User: What chemical problem does this site on a bacterial thioredoxin family protein pose for a nanobody?

Target sequence: MKITILHNKTCNIWRTTKGIIETILKESNLSAEIEEIAVANDAEAQEHHFAGSPQVLIDGQDIDPMARKVTNYHESGCRFYIWKDKLHEGPPKEMLEEAILNKK

Starting nanobody: QWQLVESGGGLVQAGGSLRLSCTASGFTFSDYNMGWYRQTAGNEREWVAFILTNGRTSYADSVKGRFTISRDNAKNTVYLQMNSLKPEDTAVYYCAAHSDRLTNSPREAAYWGQGTPVTVSS

Model: The site combines hydrophobic side chains on strands with polar loops and scattered charges. A binder has to cover the greasy surface while offering partners to the polar groups it takes away from water. All structures and outcomes here come from computation, with no measured affinities behind them. Numbering runs sequentially along each chain instead of following an antibody scheme, and the template is the best design so far.

User: I'm deciding whether to order S58M, in CDR2. Is it predicted to bind better or worse than the template?

Model: The starting design has no reliable placement on the target, so its contacts, including those of S58, are unknown. Predicted binding is about the same, and the template stays. M58 is modelled against target F80, L87 and E89, but that packing brings no evident benefit.

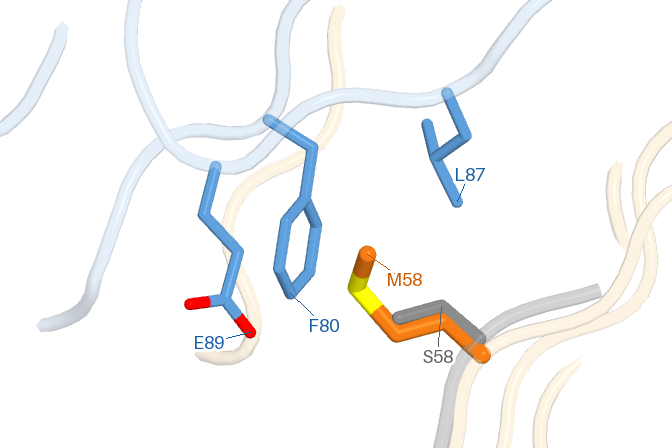
S58M near target F80, L87 and E89, with the old side chain gray, the new one orange and target residues blue. Here and below, any dashes link polar atoms that lie close in one sampled model; the text counts only contacts that most of the models share.

User: What is the net effect of L102I+T103G, in CDR3?

Model: Neither original residue has known partners yet. The prediction is a net loss in binding, and this candidate also lacks a dependable pose, so neither substitution can be singled out.

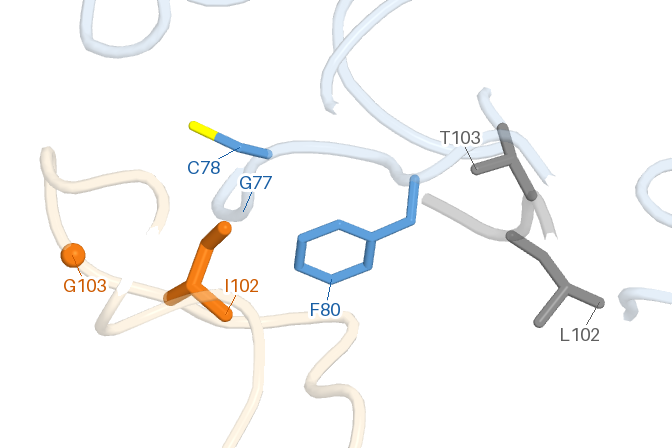
L102I+T103G near target G77, C78 and F80, with the old binder laid onto the new pose.

User: Give me the expected outcome of S105G, further along CDR3.

Model: Binding is likely impaired relative to the template. Glycine removes a hydroxyl and may loosen the loop, but there are no trustworthy contacts to check that against.

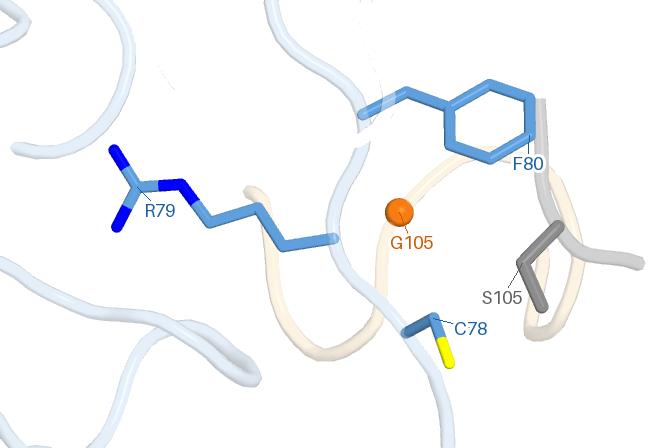
S105G near target C78, R79 and F80, with the old binder overlaid on the new pose.

User: So if I introduce S105I instead, does binding go down?

Model: Yes, it is predicted to drop, with the placement still uncertain. Since both a smaller residue and a bulkier hydrophobic one fare worse, serine's small polar side chain may suit this position.

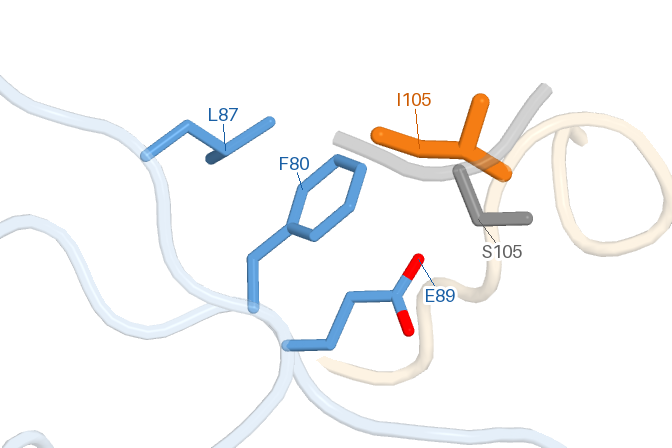
S105I with target F80, L87 and E89, the old binder superimposed on the new pose.

User: If N104V went into CDR3, would the complex be more or less stable?

Model: Less stable, by prediction. Valine replaces a polar amide with a branched hydrocarbon, but neither model is reliable enough to show why that matters.

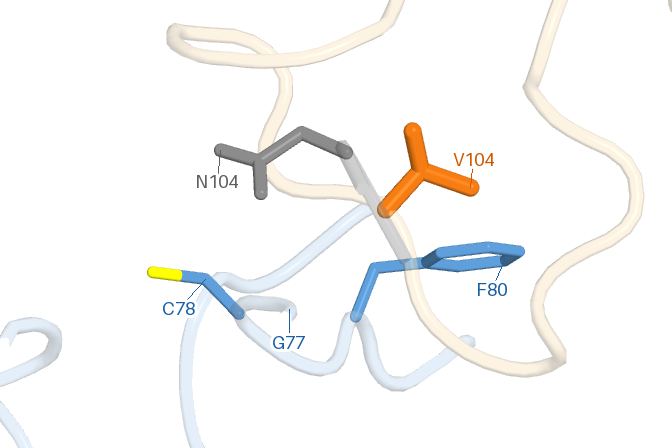
N104V near target G77, C78 and F80.

User: Would F50G, in the binder's CDR2, bind better or worse than the template?

Model: Worse; computed binding drops. Contacts are unresolved before and after, though deleting an aromatic ring plausibly removes useful packing surface. The starting design remains the template.

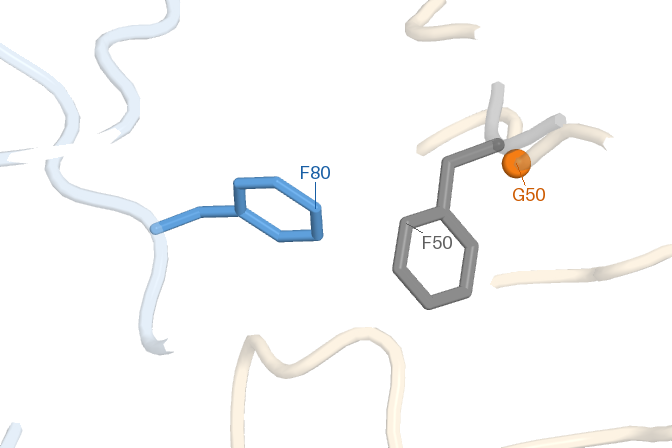
Binder F50G beside target F80.

User: What net effect does E108S, in CDR3, have?

Model: The partners of E108 are unknown. The prediction is a large net gain, and this candidate becomes the template. The nanobody now has a well-defined pose, with S108 just grazing target N72 and H74. So little contact suggests that the benefit comes from removing glutamate's length or charge.

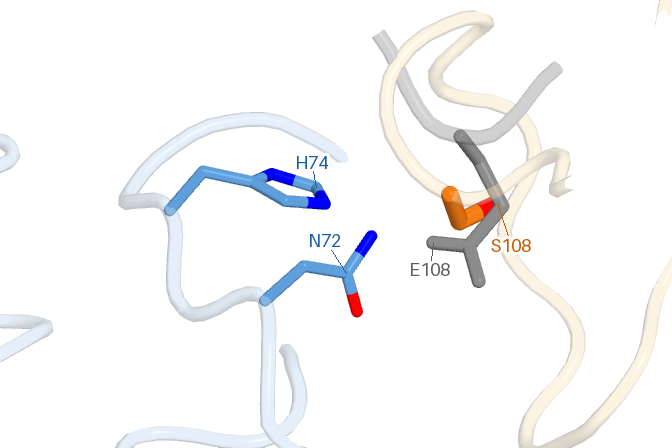
E108S near target N72 and H74.

User: Report the expected outcome of N33Y+F50V.

Model: Binder N33, in CDR1, only brushes target M66 and I82, while binder F50 rests on target F80 and L87. Binding is likely to be greatly impaired. Y33 lies against target M66 and binder L102 gains contact with target F80, but V50 has no steady partner. Losing the ring at 50 is a plausible cause, although the tyrosine could also contribute.

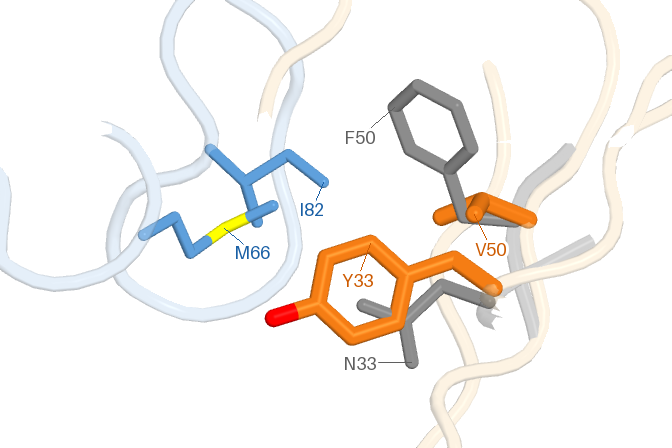
N33Y+F50V with target M66 and I82, the old binder laid onto the new pose.

User: If I keep a ring there with F50Y, does binding go down?

Model: The phenylalanine spans target F80 and L87, and yes, predicted binding drops. Y50 keeps the contact with target F80 but loses L87, while binder L102 again meets target F80. The added hydroxyl may fit poorly in this hydrophobic patch.

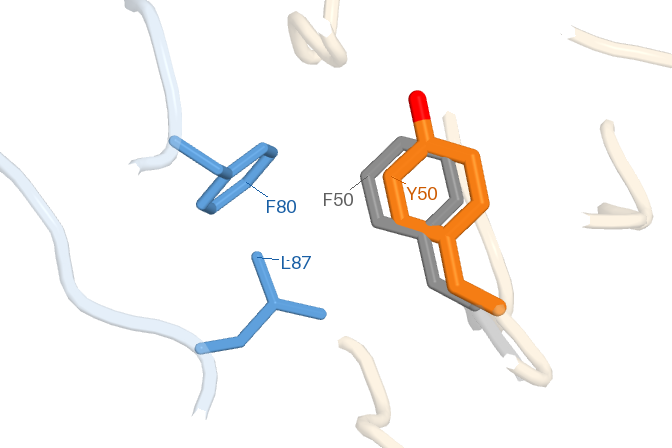
Binder F50Y beside target F80 and L87.

User: Would L102V make the complex more or less stable?

Model: Binder L102 forms a backbone-to-backbone hydrogen bond with target F80. The modelled complex is much less stable. V102 keeps that bond, but binder F50 loses target L87, and binder N54 gains packing and a hydrogen bond to the backbone of target D85. Valine branches closer to the main chain than leucine, which may alter how the loops sit; the local contacts alone don't explain so large a loss.

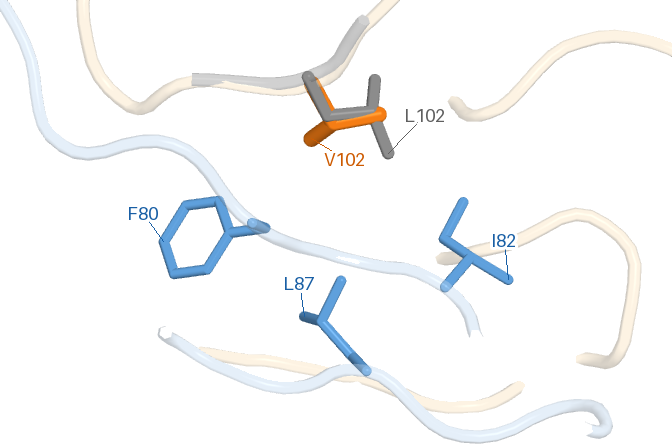
L102V near target F80, I82 and L87.

User: I'm considering ordering S58K+S108T. Better or worse than the template?

Model: Binder S58 sits against target L87, and S108 skims target N72 and H74. Predicted binding improves, so both substitutions enter the template. K58 stretches across target F80, L87 and E89 and forms a salt bridge with E89. T108 hydrogen-bonds to target H74, while binder R56 stops packing against target D85.

Lysine covers the same residues that methionine did on the earlier template and adds a complementary charge. That may help, but the credit cannot be divided between the two substitutions.

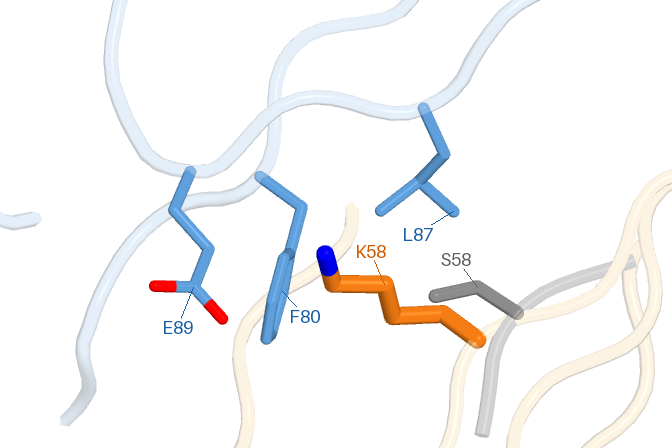
S58K with target F80, L87 and E89.

User: What is the net effect of R101N, in CDR3?

Model: Binder R101 hydrogen-bonds to target H74 and to the backbones of target A51 and N72, and it leans on target V70. A large net loss in binding is predicted. N101 retains only the V70 contact. Binder D100 also loses target V70, and T108 loses its bond to target H74. Asparagine is probably too short to reach the partners that arginine ties together.

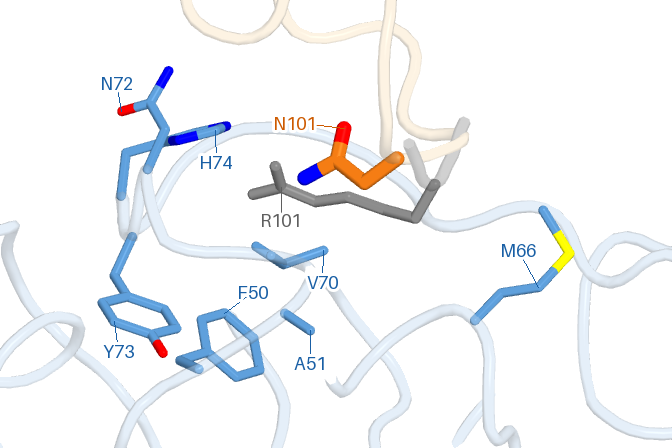
R101N among target F50, A51, M66, V70, N72, Y73 and H74.

User: What outcome should I expect from T108Q?

Model: Binder T108 hydrogen-bonds to target H74. Binding is likely far weaker than the template's. Q108 makes only glancing contact with target N72 and H74, and binder T103 leaves target G77, although binder R56 regains packing on target D85. Serine is tolerated without that hydrogen bond, while glutamate and neutral glutamine both fare badly, so length looks like the problem.

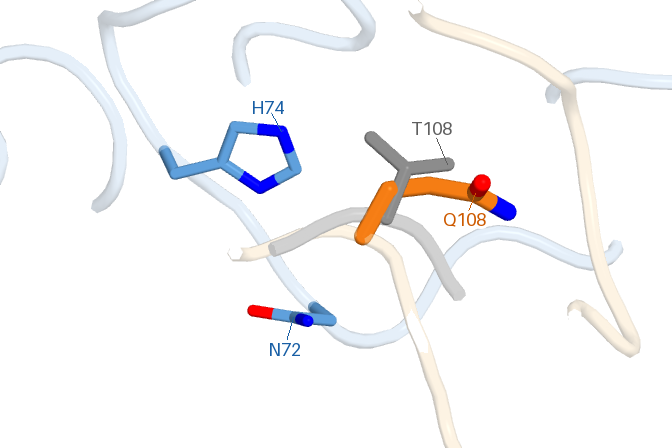
T108Q near target N72 and H74.

User: So if I introduce R101Y, does binding go down?

Model: The arginine links target A51, V70, N72 and H74. Yes, computed binding drops. Y101 keeps the bond to the target A51 backbone and nestles against target A51, A67, V70 and R79, but the bonds to N72 and H74 disappear. Binder D100 shifts from target V70 to M66, S105 loses packing on target S76, and T108 loses its bond to target H74. Tyrosine's reach may explain why it costs less than asparagine, though its packing apparently cannot replace arginine's multiple hydrogen-bond donors.

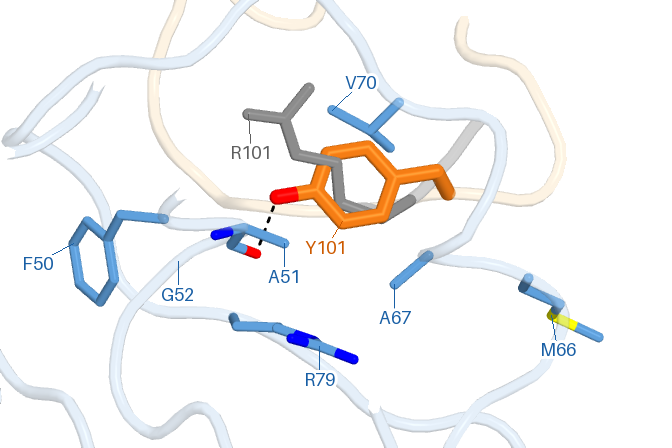
R101Y among target F50, A51, G52, M66, A67, V70 and R79.

User: With R56N in CDR2, would the complex be more or less stable?

Model: Binder R56 hydrogen-bonds to the backbone of target D85. The complex is predicted to be more stable, making this the template. N56 keeps the same bond, while binder N104 loses packing on target F80 and T108 loses its bond to target H74. The contacts don't explain the gain, though a shorter side chain may give up less freedom to make the same bond.

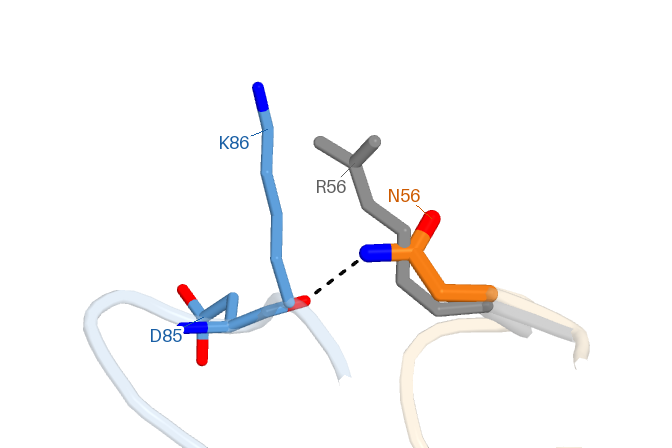
R56N beside target D85 and K86.

User: Before I order L102T+S105R, is it expected to bind better or worse?

Model: Binder L102 pairs with the backbone of target F80, and S105 both touches and hydrogen-bonds to target S76. Expected binding is far worse, and the candidate can no longer be placed reliably. Threonine branches like valine, and arginine may crowd serine's space, so either could be responsible.

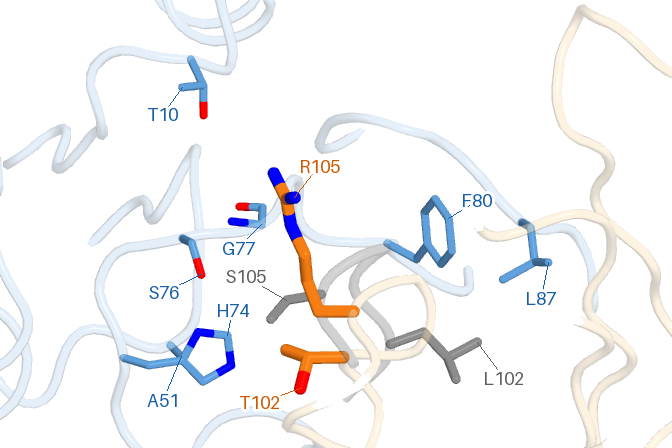
L102T+S105R with target T10, A51, H74, S76, G77, F80 and L87.

User: What is the net effect of R107Y, in CDR3?

Model: Binder R107 forms a salt bridge with target D42, bonds through its backbone to target N72 and lies against target H74. The prediction is a large net loss. Y107 keeps only the H74 packing. Binder N104 regains target F80, but binder R101 loses its bond to target H74, and binder T103 and S105 lose packing on target G77 and S76. Removing the charge pair probably unsettles much of the loop.

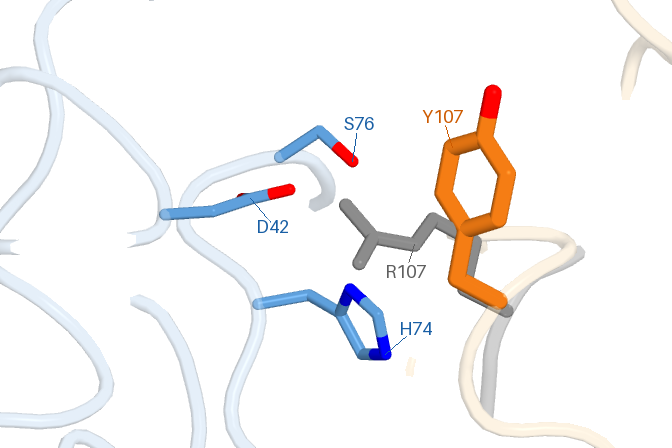
R107Y near target D42, H74 and S76.

User: Which design comes out best overall?

Model: The one carrying R56N+S58K+E108T relative to the start. It has a confidently modelled interface and far better predicted binding than the starting nanobody.

Final sequence: QWQLVESGGGLVQAGGSLRLSCTASGFTFSDYNMGWYRQTAGNEREWVAFILTNGNTKYADSVKGRFTISRDNAKNTVYLQMNSLKPEDTAVYYCAAHSDRLTNSPRTAAYWGQGTPVTVSS

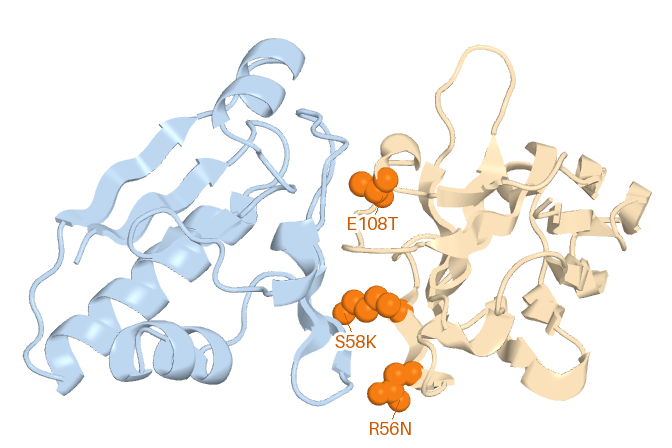
The whole final complex, with the target pale blue, the binder pale orange and the side chains changed by R56N+S58K+E108T as orange spheres.

User: What does this target want from a binder?

Model: The predictions favor a CDR3 that pairs backbones with the target, binder L102 with target F80 and binder N104 with target C78, flanked by two arginines. R101 bonds to target A51, N72 and H74, and R107 meets the charge of target D42. Small hydroxyl-bearing residues suit binder 105, beside target S76, and 108, beside target H74.

They also favor hydrophobic cover for the target's strands, with binder framework W47 and CDR2 F50 on target F80, and binder L52 on target I82 and L87. Nearby, binder N54 and N56 bond to the backbone of target D85, and binder K58 pairs with target E89, though its separate contribution is untested.

In the binder, the predictions argue against long side chains at 108, replacing either CDR3 arginine, and shrinking or hydroxylating F50. They also disfavor valine at 102 or 104, and glycine or isoleucine at 105.